Nanobody variants against an Actinomycetes CdiI immunity protein

Target, a CdiI immunity protein domain-containing protein: MGVILTPANDDVTSNVSWSCTWFGHFRRALATAEGFDLDSMVGFGGDRSWDTVETSLAPLLDHPDDSGDLTAAECAQVLPRLSEIVSSWRTRPSEHWQAYAERGQDLIEVLQVCIRQDVSLMFC

Starting nanobody: QVQLVESGGGLVQAGGSLRLSCAASGRTFSIRLVAWFRRAPGKEREFVAAIVWRSGTTYYTDSVKGRFTISRDHAKNTVSLQMNSLRPEDTAVYYCAAVVSVEGSPRGKVSWGQGTRVTVSA

Structure prediction before any mutation:
Amino acid sequence: MGVILTPANDDVTSNVSWSCTWFGHFRRALATAEGFDLDSMVGFGGDRSWDTVETSLAPLLDHPDDSGDLTAAECAQVLPRLSEIVSSWRTRPSEHWQAYAERGQDLIEVLQVCIRQDVSLMFC
Amino acid sequence: QVQLVESGGGLVQAGGSLRLSCAASGRTFSIRLVAWFRRAPGKEREFVAAIVWRSGTTYYTDSVKGRFTISRDHAKNTVSLQMNSLRPEDTAVYYCAAVVSVEGSPRGKVSWGQGTRVTVSA
Repeated sequence: MGVILTPANDDVTSNVSWSCTWFGHFRRALATAEGFDLDSMVGFGGDRSWDTVETSLAPLLDHPDDSGDLTAAECAQVLPRLSEIVSSWRTRPSEHWQAYAERGQDLIEVLQVCIRQDVSLMFC
Repeated sequence: QVQLVESGGGLVQAGGSLRLSCAASGRTFSIRLVAWFRRAPGKEREFVAAIVWRSGTTYYTDSVKGRFTISRDHAKNTVSLQMNSLRPEDTAVYYCAAVVSVEGSPRGKVSWGQGTRVTVSA
């Protein structure tokens, strides 16, 4: 099972493709960076309301992995904090965190396309 | 590998309708998204519409909203584009494209059809 995130524009090669398992780990790592446990949240097997969590990453985290979209505005909302977290991961010595930083950078670039072109990021 | 074949293009009067079809074959279980693009004479290719294969979620460029409808048929592995209220500016070669998952790749691969010509006369 996999997920593809792609802009709704004429450059369909600007996409990322991840396993659902890896995308799940990635989003959990983002939640950990934001100070909460993704598995405790509604939609992830828990009962904690998204209203109790303040994060600019909510459009990416409180979202199905294979349906829906992020608007260009939501992409712009997510990008700054995502970039900070990815930069932090890049400074860690572990190859594990280097892999997350690499995949995160790919997502940053796709978000930038959506913002520049004023188009949605499609979850496939 | 996924192979795509478009059909249904032709000549139609303004205000008329056409239905384009995109038939997929090969490793069709890897299809994640199918999109229609068009290229008018002297212009760059532009996005028209897309459908997410599993969820059925659709997206349209502004100029076709309300006139064009994209749909999929899982049993036939086809995607259709119903084009109503056609205008001369819809004249173009229409291409379907599939974004497919590739095991172990950080990027989905795009397979393109050969295109089908649509001409809308005034």

The site centered on the target's strand segments G2–T6, V16–S19 and M122–C124, together with nearby loops and helical residues such as V12. The nanobody met it with all three CDR loops and framework residues F37, R45 and F47. Numbering is sequential along each chain and follows no antibody scheme. All structures and binding changes here were predicted by computation, not observed in experiments.

1. L33D, R54L and P106E together were predicted to bind far more weakly than the start, with no reliable pose. Binder L33 had rested against target M122 and C124, so burying a carboxylate there was plausibly costly, though the mutations were not separated.

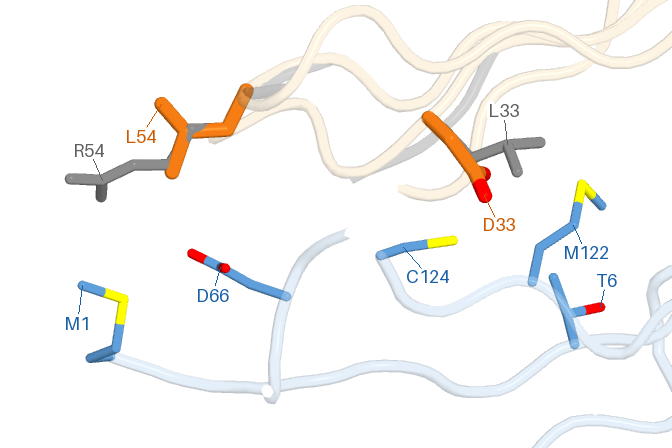
L33D and R54L overlaid on the earlier pose, with old side chains gray, new ones orange, and target residues including D66, M122 and C124 blue. Dashes in these pictures mark polar contacts in a single prediction; the description keeps to bonds found in a majority of the models.

2. With L33Y and S55T, predicted affinity fell sharply and the binding mode became uncertain. Binder S55 had only grazed target S67, making the bulky tyrosine beside target M122 and C124 the likelier cause.

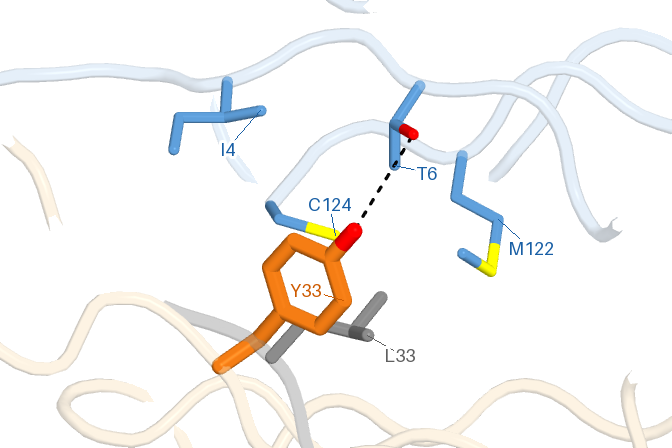
L33Y near target I4, T6, M122 and C124.

3. L33V, R54W and S105L were disfavored by the calculation. The shorter valine still reached target C124 but lost M122, and neither the tryptophan nor the leucine added firm contact. Binder R45 and Y59 also lost their hydrogen bonds to the target backbone at D10 and G68.

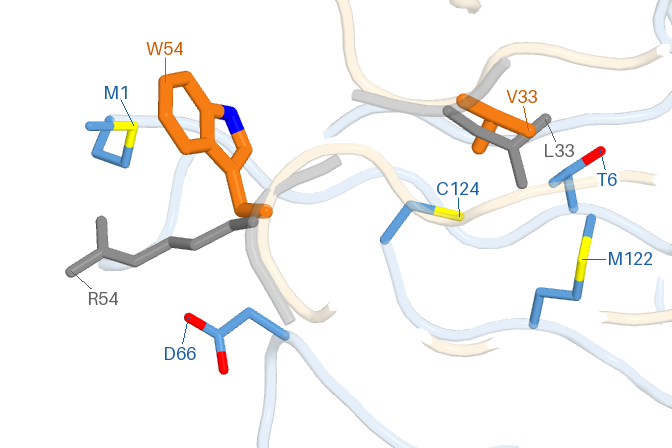
L33V and R54W near target M1, D66, M122 and C124.

4. T57Y with G108T was expected to reduce affinity greatly, and no dependable complex emerged. Binder T57 had hardly touched the target, whereas G108 had hydrogen-bonded through its backbone to target N15. A branched side chain may have obstructed that close approach.

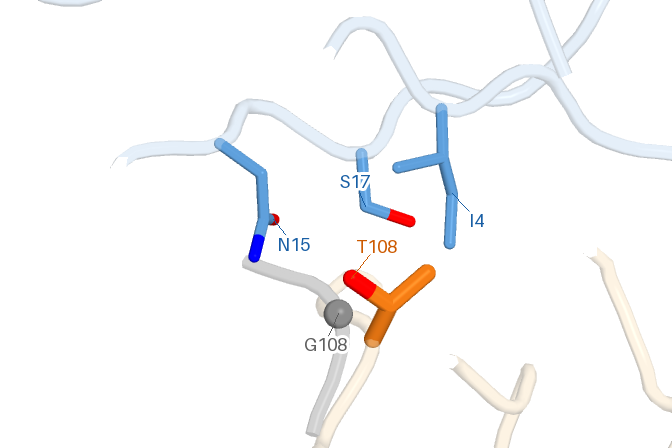
G108T overlaid on the earlier pose, near target I4, N15 and S17.

5. R32S alone was strongly disfavored, leaving the pose unresolved. The arginine in CDR1 had hydrogen-bonded to the backbone of target G2 and lain against I4 and C124. Serine was probably too short to cover that surface.

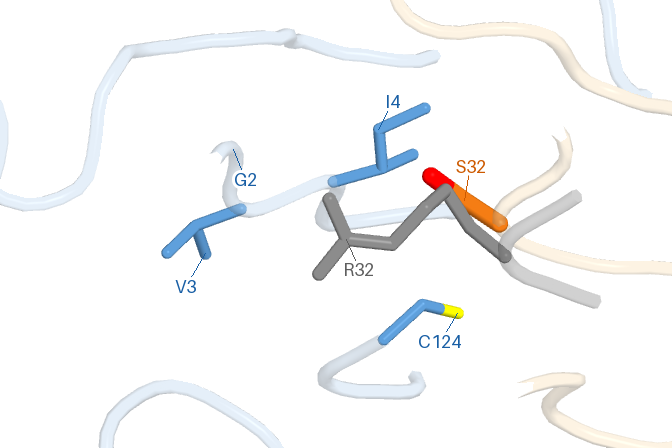
R32S near target G2, V3, I4 and C124.

6. Pairing P106S with G108T lowered predicted affinity steeply, with no trustworthy pose. Both original CDR3 residues had made backbone hydrogen bonds, to target S17 and N15 respectively. G108T was shared with trial 4, which made it a suspect without isolating it.

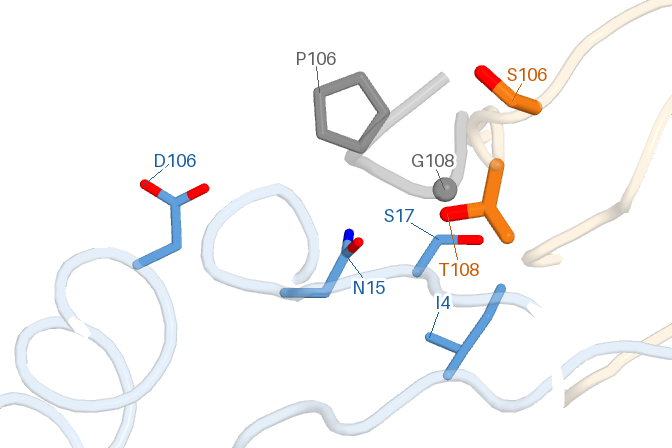
P106S and G108T overlaid on the earlier pose, near target N15, S17 and D106.

7. The V99L variant was predicted to bind much more weakly and could not be placed reliably. The valine had sat against target I4 and V12. Leucine is also hydrophobic, so its different shape may have fitted poorly in this version of CDR3.

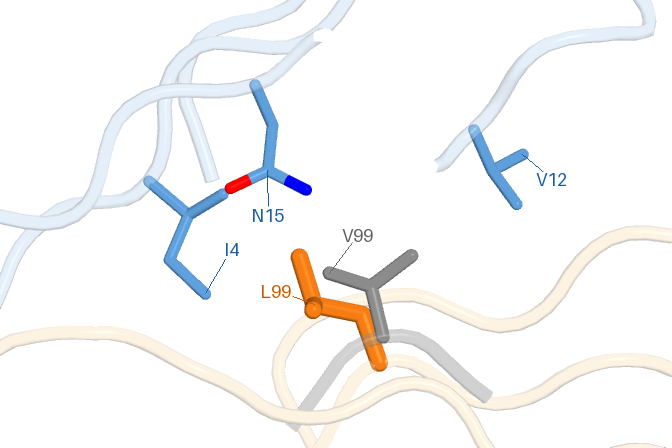
V99L overlaid on the earlier pose, near target I4, V12 and N15.

8. V100T, P106L and V110N brought a large fall in predicted affinity and no settled pose. Binder V110 had packed against target V12 and T13, where polar asparagine was probably a poor substitute, although the other mutations may have contributed.

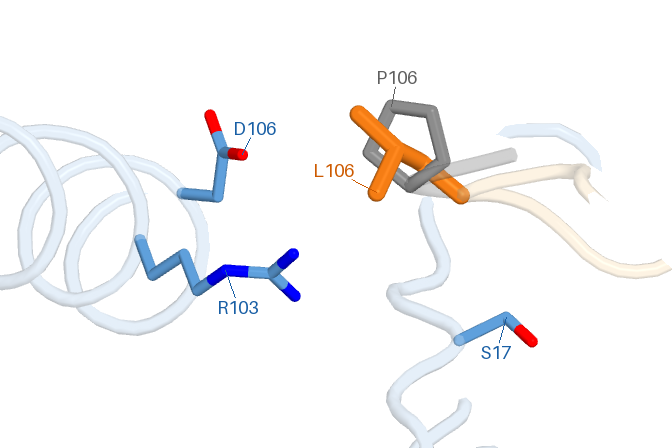
P106L near target S17, R103 and D106.

9. L33V by itself was heavily disfavored, with an uncertain pose. This suggested that spanning target M122 and C124 required leucine's reach. The contacts did not explain why the same mutation fared less badly in trial 3.

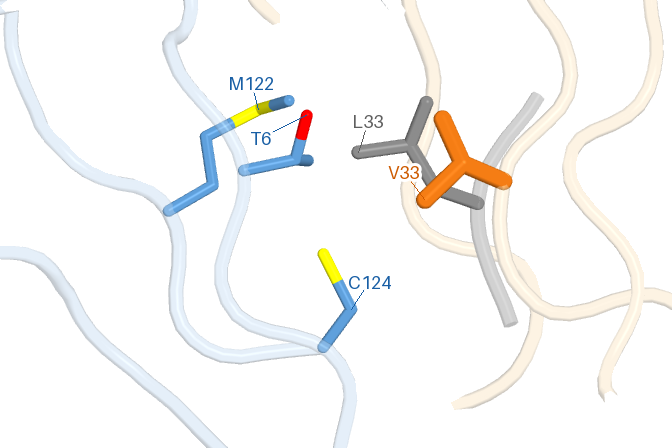
L33V near target T6, M122 and C124.

10. S105W, P106T and V110E were expected to weaken binding severely, and no clear complex formed. The first two altered the loop beside target S17, while the third put a charge next to hydrophobic target V12. Any of them could have been responsible.

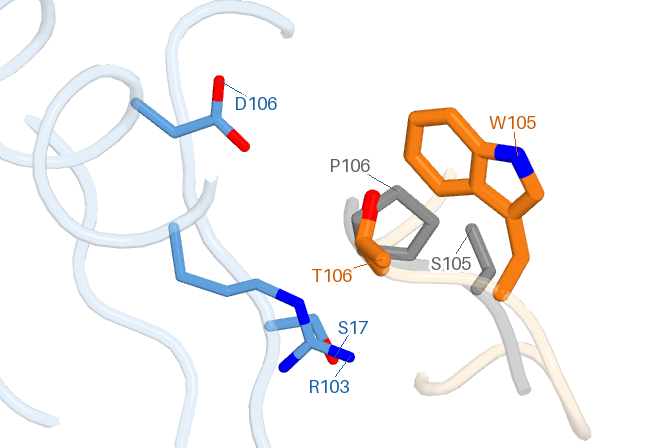
S105W and P106T overlaid on the earlier pose, near target S17, R103 and D106.

11. With V110D alone, predicted affinity dropped sharply and the pose was again unreliable. Stripping water from a carboxylate against target V12 and T13 was probably expensive, consistent with the polar replacements in trials 8 and 10. The start remained the best design so far.

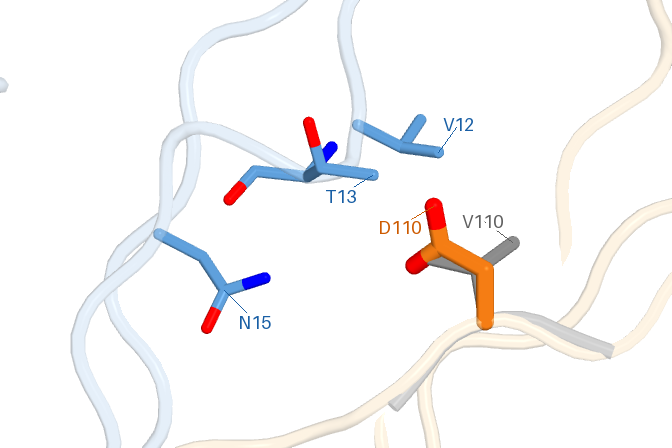
V110D overlaid on the earlier pose, near target V12, T13 and N15.

12. V99L combined with K109P was predicted to bind more tightly, giving a new best design so far. The leucine kept contact with target I4 and exchanged V12 for T6. Neither lysine nor proline at binder position 109 touched the target consistently, yet K109P was the only difference from trial 7. Proline restricts the backbone and may have held CDR3 in a shape that accommodated leucine.

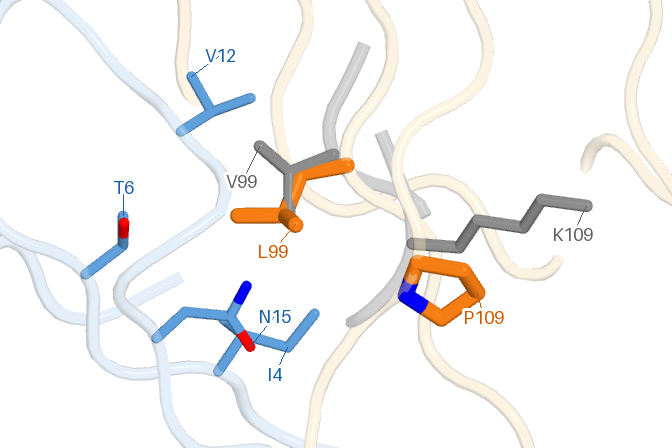
V99L and K109P, shown with target I4, T6, V12 and N15.

13. Adding R32H, L99I and P106S raised predicted affinity, and all three were carried forward with P109. The histidine stayed against target G2 and I4, though without arginine's hydrogen bond. The isoleucine touched target V12 as well as I4 and T6. The serine preserved the backbone pairing with target S17 and reached R103. Fuller packing may have helped, but no single mutation could be credited.

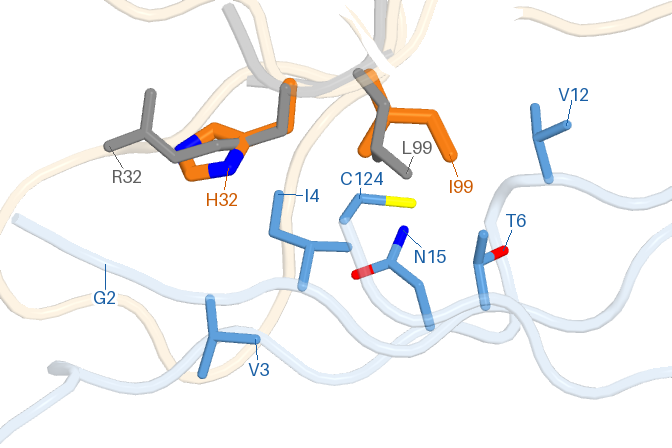
R32H and L99I near target G2, I4, T6, V12 and C124.

14. Y59Q with G108N was strongly disfavored relative to the trial 13 design. The glutamine gained a hydrogen bond to target D69, and the asparagine added bonds to target N15 and S17. Elsewhere, binder H32 lost target G2, and binder R45 lost its bond to target D10. The new polar contacts may not have repaid the cost of desolvation and a shifted interface.

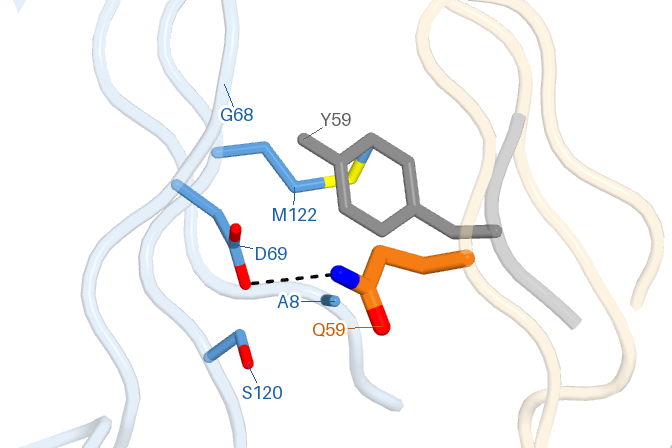
Y59Q near target A8, D69 and M122.

15. S101Y was expected to enhance affinity and joined the best design so far. The serine in CDR3 had merely brushed target I4 and S17, whereas tyrosine lay against M1, G2, W18 and S19. Its broad ring apparently covered an unused surface spanning two target strands.

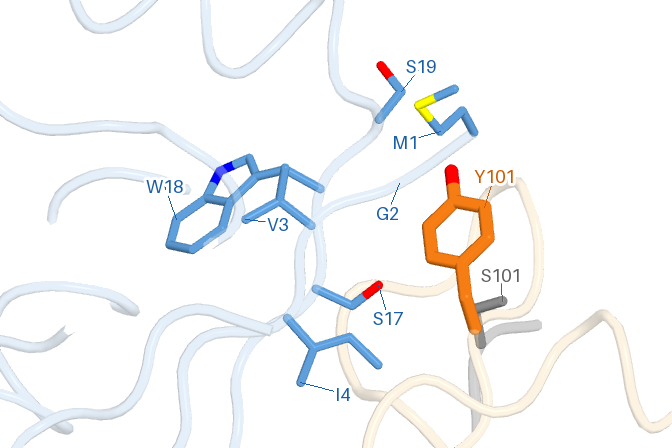
S101Y near target M1, G2, W18 and S19.

16. G108L was predicted to bind far more weakly than the trial 15 design. The leucine kept the backbone bond to target N15 and added packing with I4 and S17. However, binder H32, L33 and F47 lost contacts with target G2, M122 and D10, respectively. The extra bulk seemed to push the nanobody into a poorer fit.

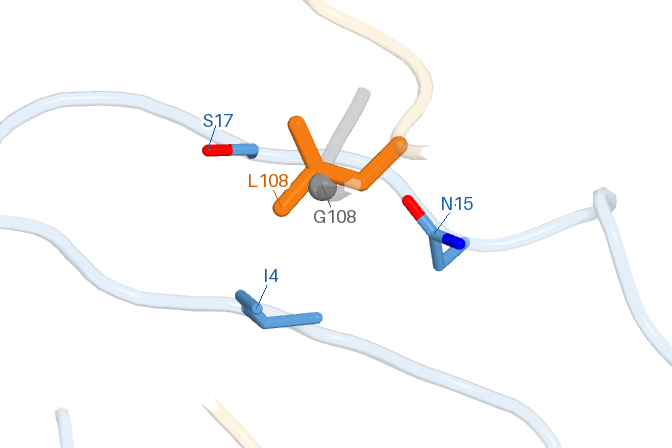
G108L near target I4, N15 and S17.

17. V52I, V100I and Y101R caused a large drop in predicted affinity and were not kept. Both isoleucines made the same contacts as the valines they replaced. The arginine hydrogen-bonded to target S17 and the W18 backbone but gave up tyrosine's packing with M1, W18 and S19. A salt bridge from binder R54 to target D66 disappeared, while one formed from binder R107 to target D106. Losing the aromatic ring was a plausible cause, though it was not tested alone.

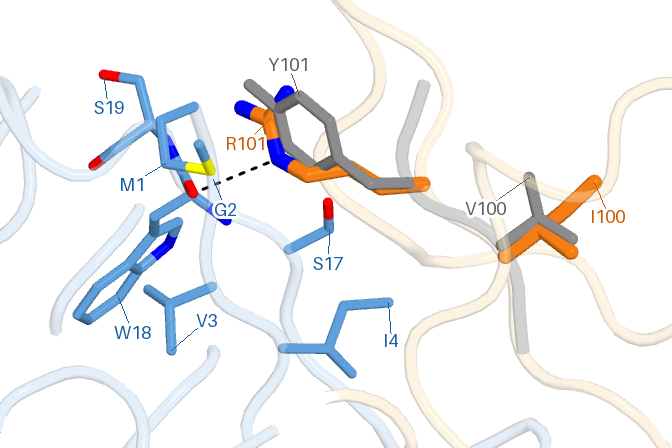
Y101R and V100I near target G2, I4, S17 and W18.

The best design overall came from trial 15. It carried R32H, V99I, S101Y, P106S and K109P, and was predicted to bind far more tightly than the start.

Final nanobody: QVQLVESGGGLVQAGGSLRLSCAASGRTFSIHLVAWFRRAPGKEREFVAAIVWRSGTTYYTDSVKGRFTISRDHAKNTVSLQMNSLRPEDTAVYYCAAIVYVEGSSRGPVSWGQGTRVTVSA

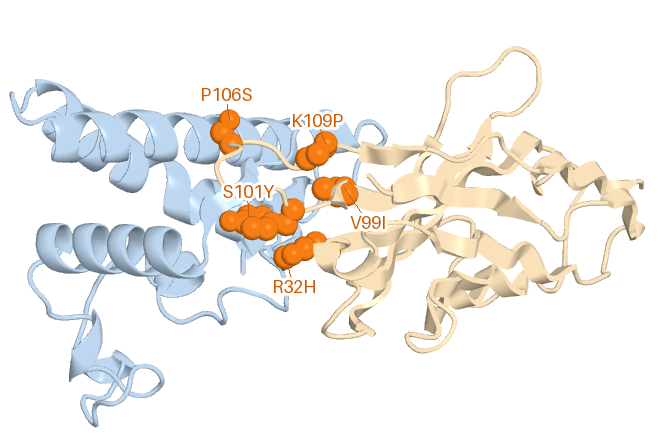
The final complex, with the target pale blue, the nanobody pale orange, and side chains that differ from the start as orange spheres.

Against this target, the predictions favored closely fitted, mostly hydrophobic side chains: binder L33 against target M122 and C124, I99 against target I4, T6 and V12, and V110 against target V12. They also favored an aromatic ring at binder position 101, a residue at 32 large enough to reach target G2 and I4, and proline at 109, probably for loop shape. Backbone hydrogen bonds from binder S106 and G108 tied CDR3 to target S17 and N15, while binder R45, R54 and Y59 held the target loops at D10, D66 and G68.

The calculations argued against shrinking, enlarging or charging binder L33, putting serine at 32, or making 110 polar. Every variant that replaced G108 was also disfavored, even when the new side chain added contacts of its own.